Side-chain replacements in a nanobody against a DUF7662 domain

The target is a DUF7662 domain-containing protein from Phenylobacterium sp.

Target sequence: MGKYDPLRAYLRRKRGEPVELSFDDLERILHALLPKGAQHHDWWSNDVADDAKTVQHHAWLDAGYEATLLPGERVSFRRRSPPA

Starting nanobody, numbered sequentially along the chain: QVQLVESGGGSVQAGGSLRLSCVASGDISRIVRVGWFRQAPGKEREGVAALEIDDGATYYADSVKGRFTVSLDNAKNTVYLQMNSLKPEDTALYYCAAKVRDPGSGYVSNTYRYWGQGTQVTVSA

Predicted structure:
Amino acid sequence: MGKYDPLRAYLRRKRGEPVELSFDDLERILHALLPKGAQHHDWWSNDVADDAKTVQHHAWLDAGYEATLLPGERVSFRRRSPPA
Amino acid sequence: QVQLVESGGGSVQAGGSLRLSCVASGDISRIVRVGWFRQAPGKEREGVAALEIDDGATYYADSVKGRFTVSLDNAKNTVYLQMNSLKPEDTALYYCAAKVRDPGSGYVSNTYRYWGQGTQVTVSA
Repeated sequence: MGKYDPLRAYLRRKRGEPVELSFDDLERILHALLPKGAQHHDWWSNDVADDAKTVQHHAWLDAGYEATLLPGERVSFRRRSPPA
Repeated sequence: QVQLVESGGGSVQAGGSLRLSCVASGDISRIVRVGWFRQAPGKEREGVAALEIDDGATYYADSVKGRFTVSLDNAKNTVYLQMNSLKPEDTALYYCAAKVRDPGSGYVSNTYRYWGQGTQVTVSA
């Protein structure tokens, strides 16, 4: 059971539709505060090697999404495009 | 206008307990969420705990879950942070902060608008 599993489940229920969530929304989904690292774009990176990925990357990447940190403590989740 | 004042900081030995208080005044009916934050020298400010005013839901950072408890006393307009099993790593300046609803529109800010001055917590080995 991973801390970010509720986010993965939430995004899977969205079935590829675009989603924008505030940090408050995310914390409600997770039932926990986001770590201070979530304030930084690197924490939301989508281009991680399998051997370097952390538990949070699995949450949106395994659900078929990419994450983008927006100004004002918001995050955009959009369907991950297949490689060109 | 909202004013927040922290108190209850101090020095304790590792394993000890402290209770911080955050007293709110002014337009307190606008407050929708109170958060506790901390900042150690040379480090970024980090969230510690939060409480939603409307439904009482609480949230914690992983590093404090099970040791810290946030609570509200509506009669005193005070949010508490009970800190148990304190560690030297908990040493920091602790702040309370509030998210508020705008008058008229009802829009809730995505960020904490009002901040206290902070209260120091020092935990010795």

Every structure and binding effect described here is a computed prediction, not a measurement.

With R33K, in CDR1, the predicted affinity for the target rises. The binder's Arg33 forms salt bridges with Asp24 and Glu27 on a target helix and rests against Asp24, but it also sits near the target's positively charged Arg28. Lys33 gives up the packing, keeps both bridges and no longer comes close to Arg28. Easing that repulsion probably explains the gain in this setting. R33K becomes the running best.

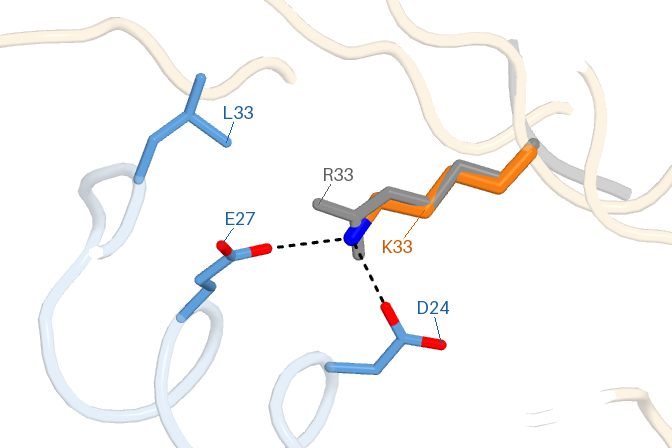
R33K with target Asp24, Glu27 and Leu33, showing the old side chain in gray, the new one in orange and the target's residues in blue. Each close-up shows one of several predicted models, with close polar atoms joined by dashes; the text counts only contacts that most of the models share.

The Y59S change, in CDR2, seems to hurt predicted binding badly. The binder's Tyr59 lies across the target's Glu27, Arg28, His31, Ala32 and Leu33, where helix gives way to loop. With serine there, no reliable bound arrangement emerges. My inference is that, with the surrounding binder residues as they are, nothing makes up for losing such a broad contact. Tyr59 stays.

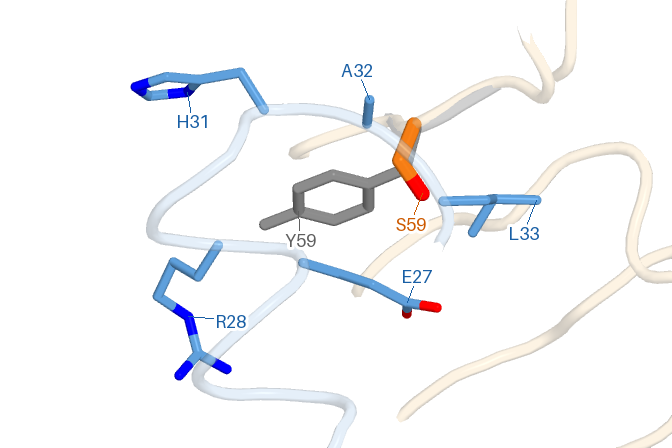
Y59S laid onto the earlier design's pose, with target Glu27, Arg28, His31, Ala32 and Leu33.

The next candidate combines K99R, N110S and T111W in CDR3, and the predicted binding is greatly weakened relative to the running best. Beforehand, the binder's Lys99 pairs with target Asp24, its Asn110 leans on target Arg74, and its Thr111 touches target Gly72 and Glu73. Afterwards the model cannot place the binder with confidence. Three simultaneous replacements leave the cause open, and none is kept.

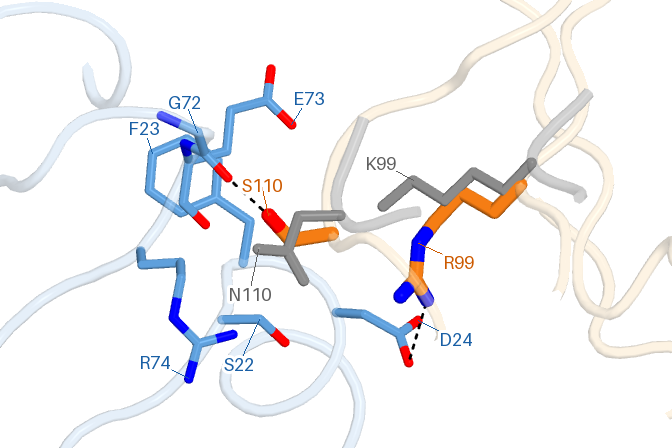
N110S and K99R with target Ser22, Phe23, Asp24, Gly72, Glu73 and Arg74.

K99R on its own probably makes a worse binder, going by the prediction. Like lysine, the binder's Arg99 packs against target Asp24 and forms a salt bridge with it. However, it also brings its charge near target Arg28, while the binder's Glu52 ends up near target Asp24. Those two new like-charge encounters are the likely cost, so the running best keeps Lys99.

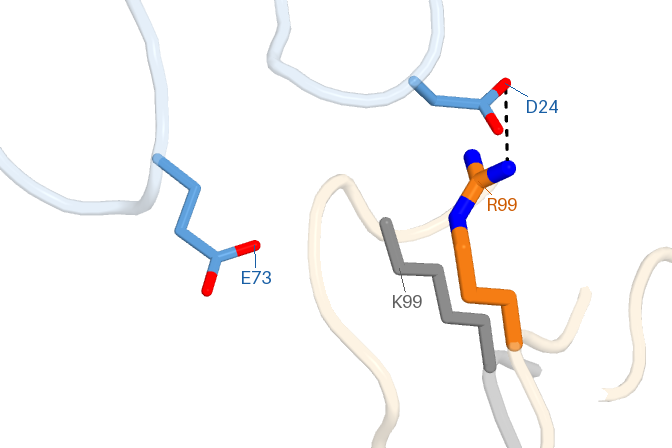
K99R with target Asp24 and Glu73.

Compared with the running best, the K99H variant is predicted to bind far worse. The binder's lysine reaches target Asp24 with a flexible chain and a charged tip, whereas histidine is shorter and mostly uncharged at neutral pH. There is no trustworthy complex to inspect, but a lost salt bridge is a reasonable guess. The candidate is dropped.

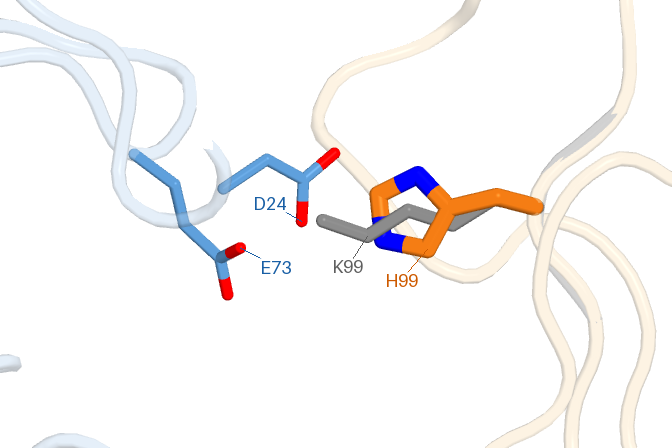
K99H laid onto the earlier design's pose, with target Asp24 and Glu73.

With Y59E, the modelled affinity falls steeply, and the binder has no dependable position on the target. Glutamate removes the ring that covers target Glu27, Arg28 and the loop from His31 to Leu33. It could in principle pair with Arg28, but it would also put a negative charge beside Glu27, which may compound the lost packing. The running best is unchanged.

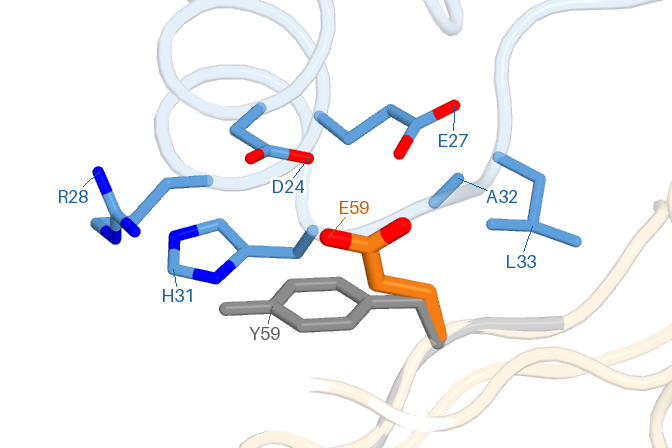
Y59E laid onto the earlier design's pose, with target Asp24, Glu27, Arg28, His31, Ala32 and Leu33.

The K99F change appears to do great harm to predicted binding. Phenylalanine offers plenty of surface but cannot replace the salt bridge from the binder's Lys99 to target Asp24, and no convincing complex forms. Together with the arginine and histidine results, this suggests that the position needs a positive charge on a slim side chain. Lys99 is retained.

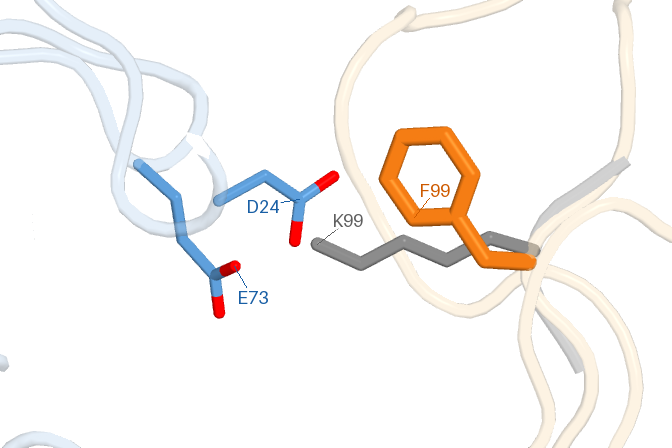
K99F laid onto the earlier design's pose, with target Asp24 and Glu73.

For K33Y, E52W and N110K together, the prediction is much weaker binding than the running best. This removes the salt bridges from the binder's Lys33 to target Asp24 and Glu27 and from its Glu52, in CDR2, to target Arg28. It also changes the residue resting on target Arg74. The placement becomes uncertain, and the failure cannot be pinned on any one replacement. The set is discarded.

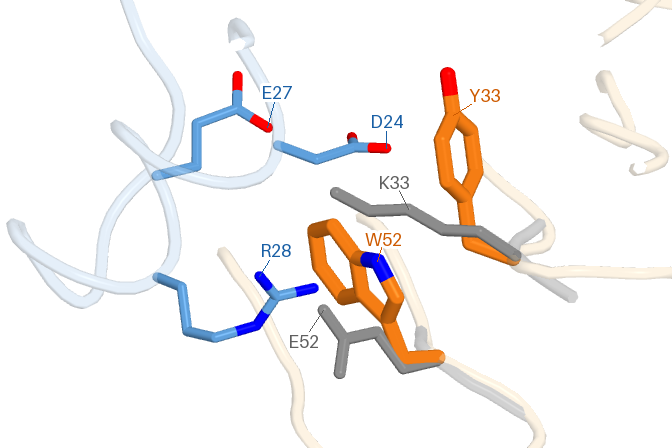
E52W and K33Y laid onto the earlier design's pose, with target Asp24, Glu27 and Arg28.

A candidate carrying K33T, E52R and T111S is likely a far worse binder in the model, which finds no credible way to dock it. Threonine cannot reproduce the binder's salt bridges to target Asp24 and Glu27, arginine reverses the charge facing target Arg28, and serine trims the side chain against target Gly72 and Glu73. This and the previous candidate both lose the positive charge at binder position 33, which is suggestive but not an isolated test. Nothing is carried forward.

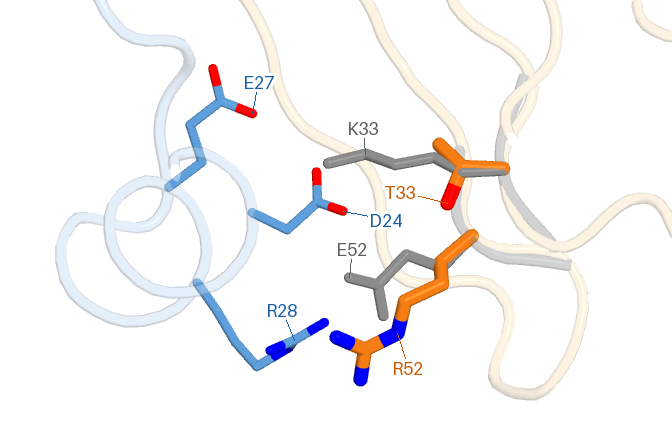
K33T and E52R laid onto the earlier design's pose, with target Asp24, Glu27 and Arg28.

Set against the running best, the variant with Y59D, N110L and T111K has far poorer computed binding. Aspartate replaces the binder's tyrosine ring with a short acid near target Glu27, while leucine and lysine alter the CDR3 contacts with target Gly72, Glu73 and Arg74. Two contact patches change at once and no reliable complex results, so their shares of the damage are unknown. The running best stands.

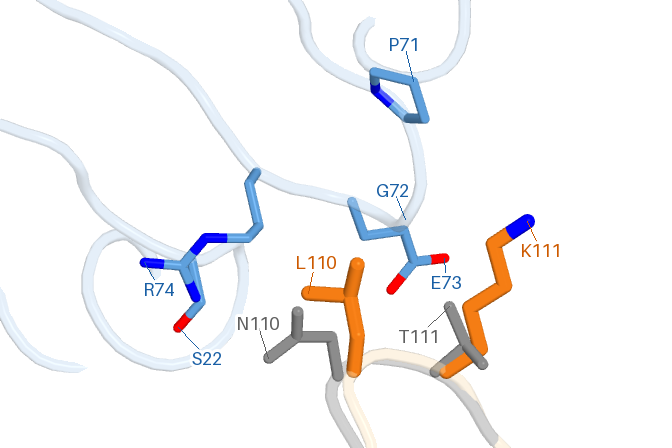
N110L and T111K laid onto the earlier design's pose, with target Ser22, Pro71, Gly72, Glu73 and Arg74.

With T111E alone, the expected affinity drops sharply. The binder's Thr111 is small and neutral and sits against target Gly72 and Glu73. Glutamate would bring a longer, negative side chain up to an already acidic loop. Repulsion or crowding is plausible, though the modelled complex is too uncertain to show either. Thr111 stays.

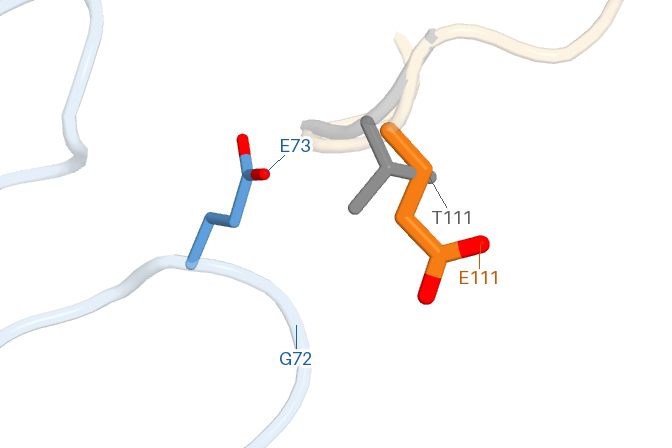
T111E laid onto the earlier design's pose, with target Gly72 and Glu73.

The N110S change seems to do next to nothing to predicted binding. The binder's Asn110 packs against target Arg74, while Ser110 instead makes a hydrogen bond to the backbone of target Gly72. One modest contact apparently substitutes for another, which also makes N110S an unlikely sole cause of its earlier three-replacement failure. With no clear gain, the running best keeps asparagine.

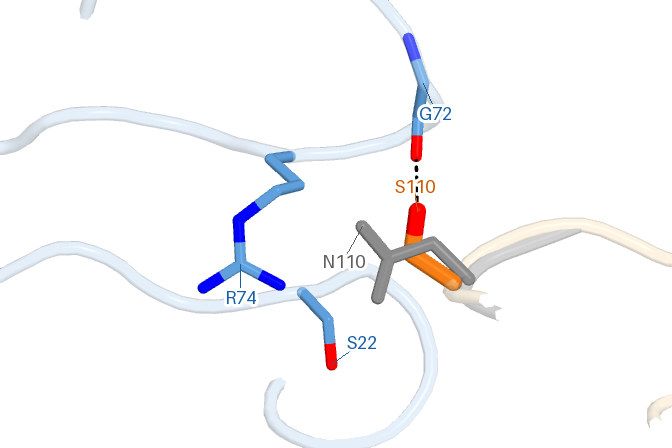
N110S with target Ser22, Gly72 and Arg74.

For E52R alone, the predicted binding is weakened relative to the running best. The binder's Glu52 forms a salt bridge with target Arg28. Arg52 still lies against that residue, but now two positive charges are side by side. The position evidently has room for a large side chain, so charge is the more likely problem. The replacement is not kept.

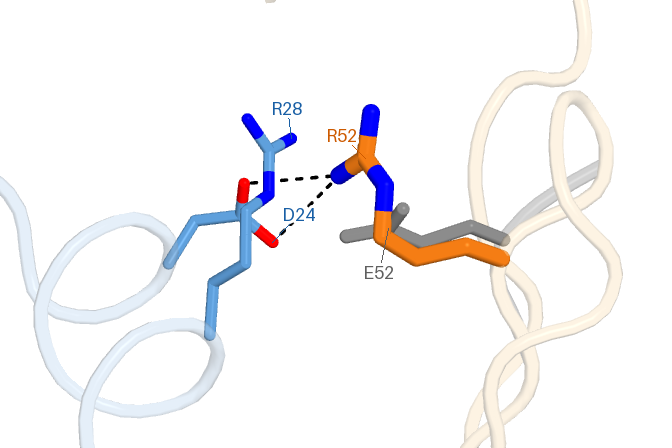
E52R with target Asp24 and Arg28.

A50Y, in CDR2, probably gives a much worse binder according to the calculation. The binder's Ala50 only grazes target Leu33, which might look like a gap worth filling. With tyrosine, though, the model settles on no dependable complex. The ring may be too large for the space, or may disturb neighbouring binder side chains. Ala50 remains.

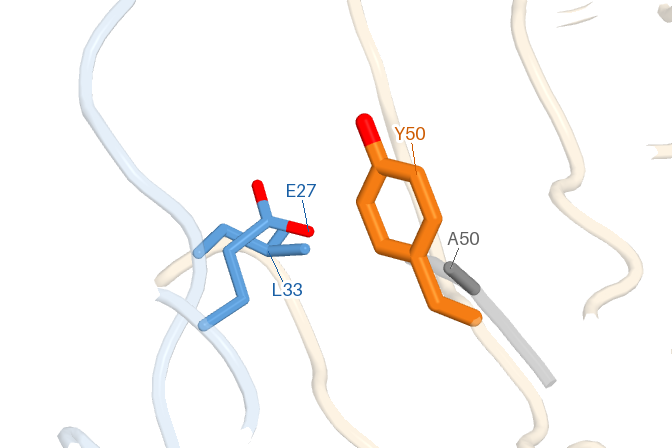
A50Y with target Glu27 and Leu33.

The Y59F variant is predicted to bind about as well as the running best. The binder's Phe59 still covers target Glu27, Arg28, His31 and Leu33, losing only the contact with Ala32. In this arrangement, then, the ring seems to do the work and the tyrosine hydroxyl adds little. The running best continues with tyrosine.

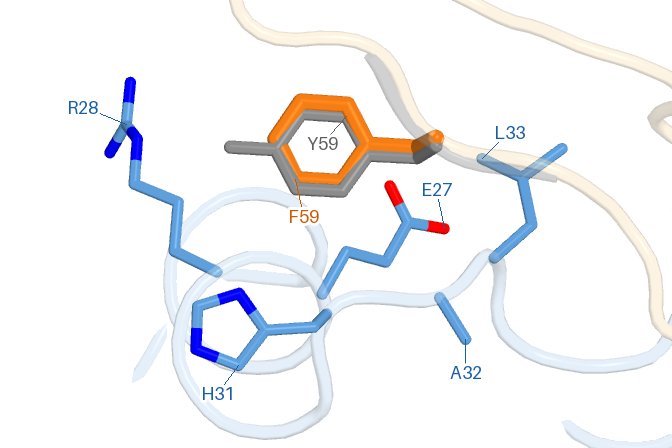
Y59F with target Glu27, Arg28, His31, Ala32 and Leu33.

With E52W alone, the computed affinity goes up. The binder gives up its salt bridge to target Arg28, and Trp52 packs against both Arg28 and Asp24. A broad, neutral ring can lie over oppositely charged residues without repelling either, which may be worth more than one exposed ion pair. The same replacement failed alongside K33Y and N110K, a reminder that a combination can hide a useful change. The running best now carries R33K and E52W.

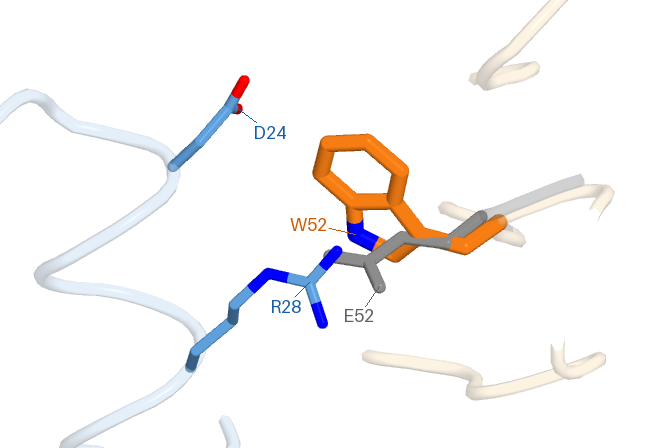
E52W with target Asp24 and Arg28.

Taken together, K33R, Y59S and N110R seem to help predicted binding, and this candidate becomes the running best. The binder's restored Arg33 keeps the salt bridges to target Asp24 and Glu27 and packs on Asp24, now without approaching Arg28. Ser59 replaces the ring's broad coverage with hydrogen bonds to the backbone of target Glu27 and Ala32, and it touches His31 and Ala32. Arg110 rests on target Gly72, whereas Asn110 in the preceding design hydrogen-bonds to that residue's backbone and packs on Arg74.

The rest of the interface shifts too. The binder's Trp52 gains contact with target Glu27, and its Asp54 and Asp55 both form salt bridges with target Arg28. Meanwhile, the framework contacts from binder Glu44 to target His40 and from binder Glu46 to target Lys36 disappear. Y59S was very damaging alone, so its effect evidently depends on its neighbours. Perhaps Trp52 supplies the aromatic packing while the small serine lets CDR2 settle closer, but no single replacement can be given the credit.

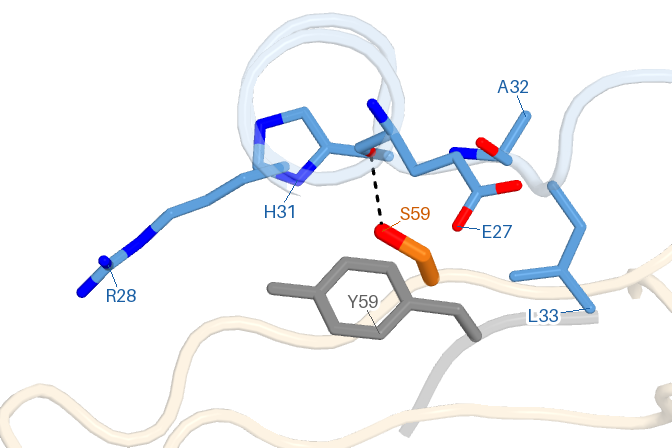
Y59S with target Glu27, Arg28, His31, Ala32 and Leu33.

That last candidate is the best overall, with a confidently modelled interface and far better predicted binding than the start. Since position 33 has returned to arginine, the net replacements are E52W, Y59S and N110R.

Final sequence: QVQLVESGGGSVQAGGSLRLSCVASGDISRIVRVGWFRQAPGKEREGVAALWIDDGATSYADSVKGRFTVSLDNAKNTVYLQMNSLKPEDTALYYCAAKVRDPGSGYVSRTYRYWGQGTQVTVSA

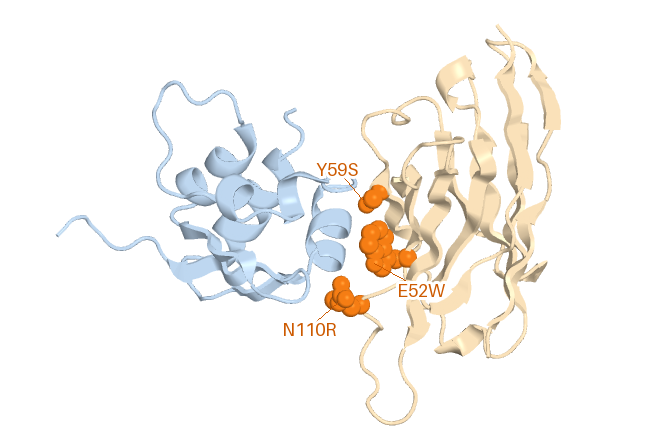
The whole final complex, with the target in pale blue, the binder in pale orange and the side chains that differ from the start as orange spheres.

The predictions favor a binder that matches the mixed charges on the target's helix. Target Asp24 and Glu27 want positive partners: lysine or arginine at binder position 33, depending on the surroundings, and lysine at 99. Target Arg28 is best served by a neutral tryptophan at binder position 52, with the binder's Asp54 and Asp55 supplying the opposite charge.

Along the target loop from His31 to Leu33, the predictions favor backbone hydrogen bonds, which the binder's Thr58, Ser59 and Tyr60 provide in the final design. Binder position 59 accepts an aromatic ring, and serine works only in the company of Arg33, Trp52 and Arg110 among the combinations tried. The binder's framework Asp62 keeps its salt bridge to target Lys3, and position 110, by target Gly72, looks fairly tolerant.

What the predictions disfavor is extra positive charge near target Arg28, giving up the binder's Lys99, an acid at binder position 59 or 111, and a bulky ring in place of the binder's Ala50.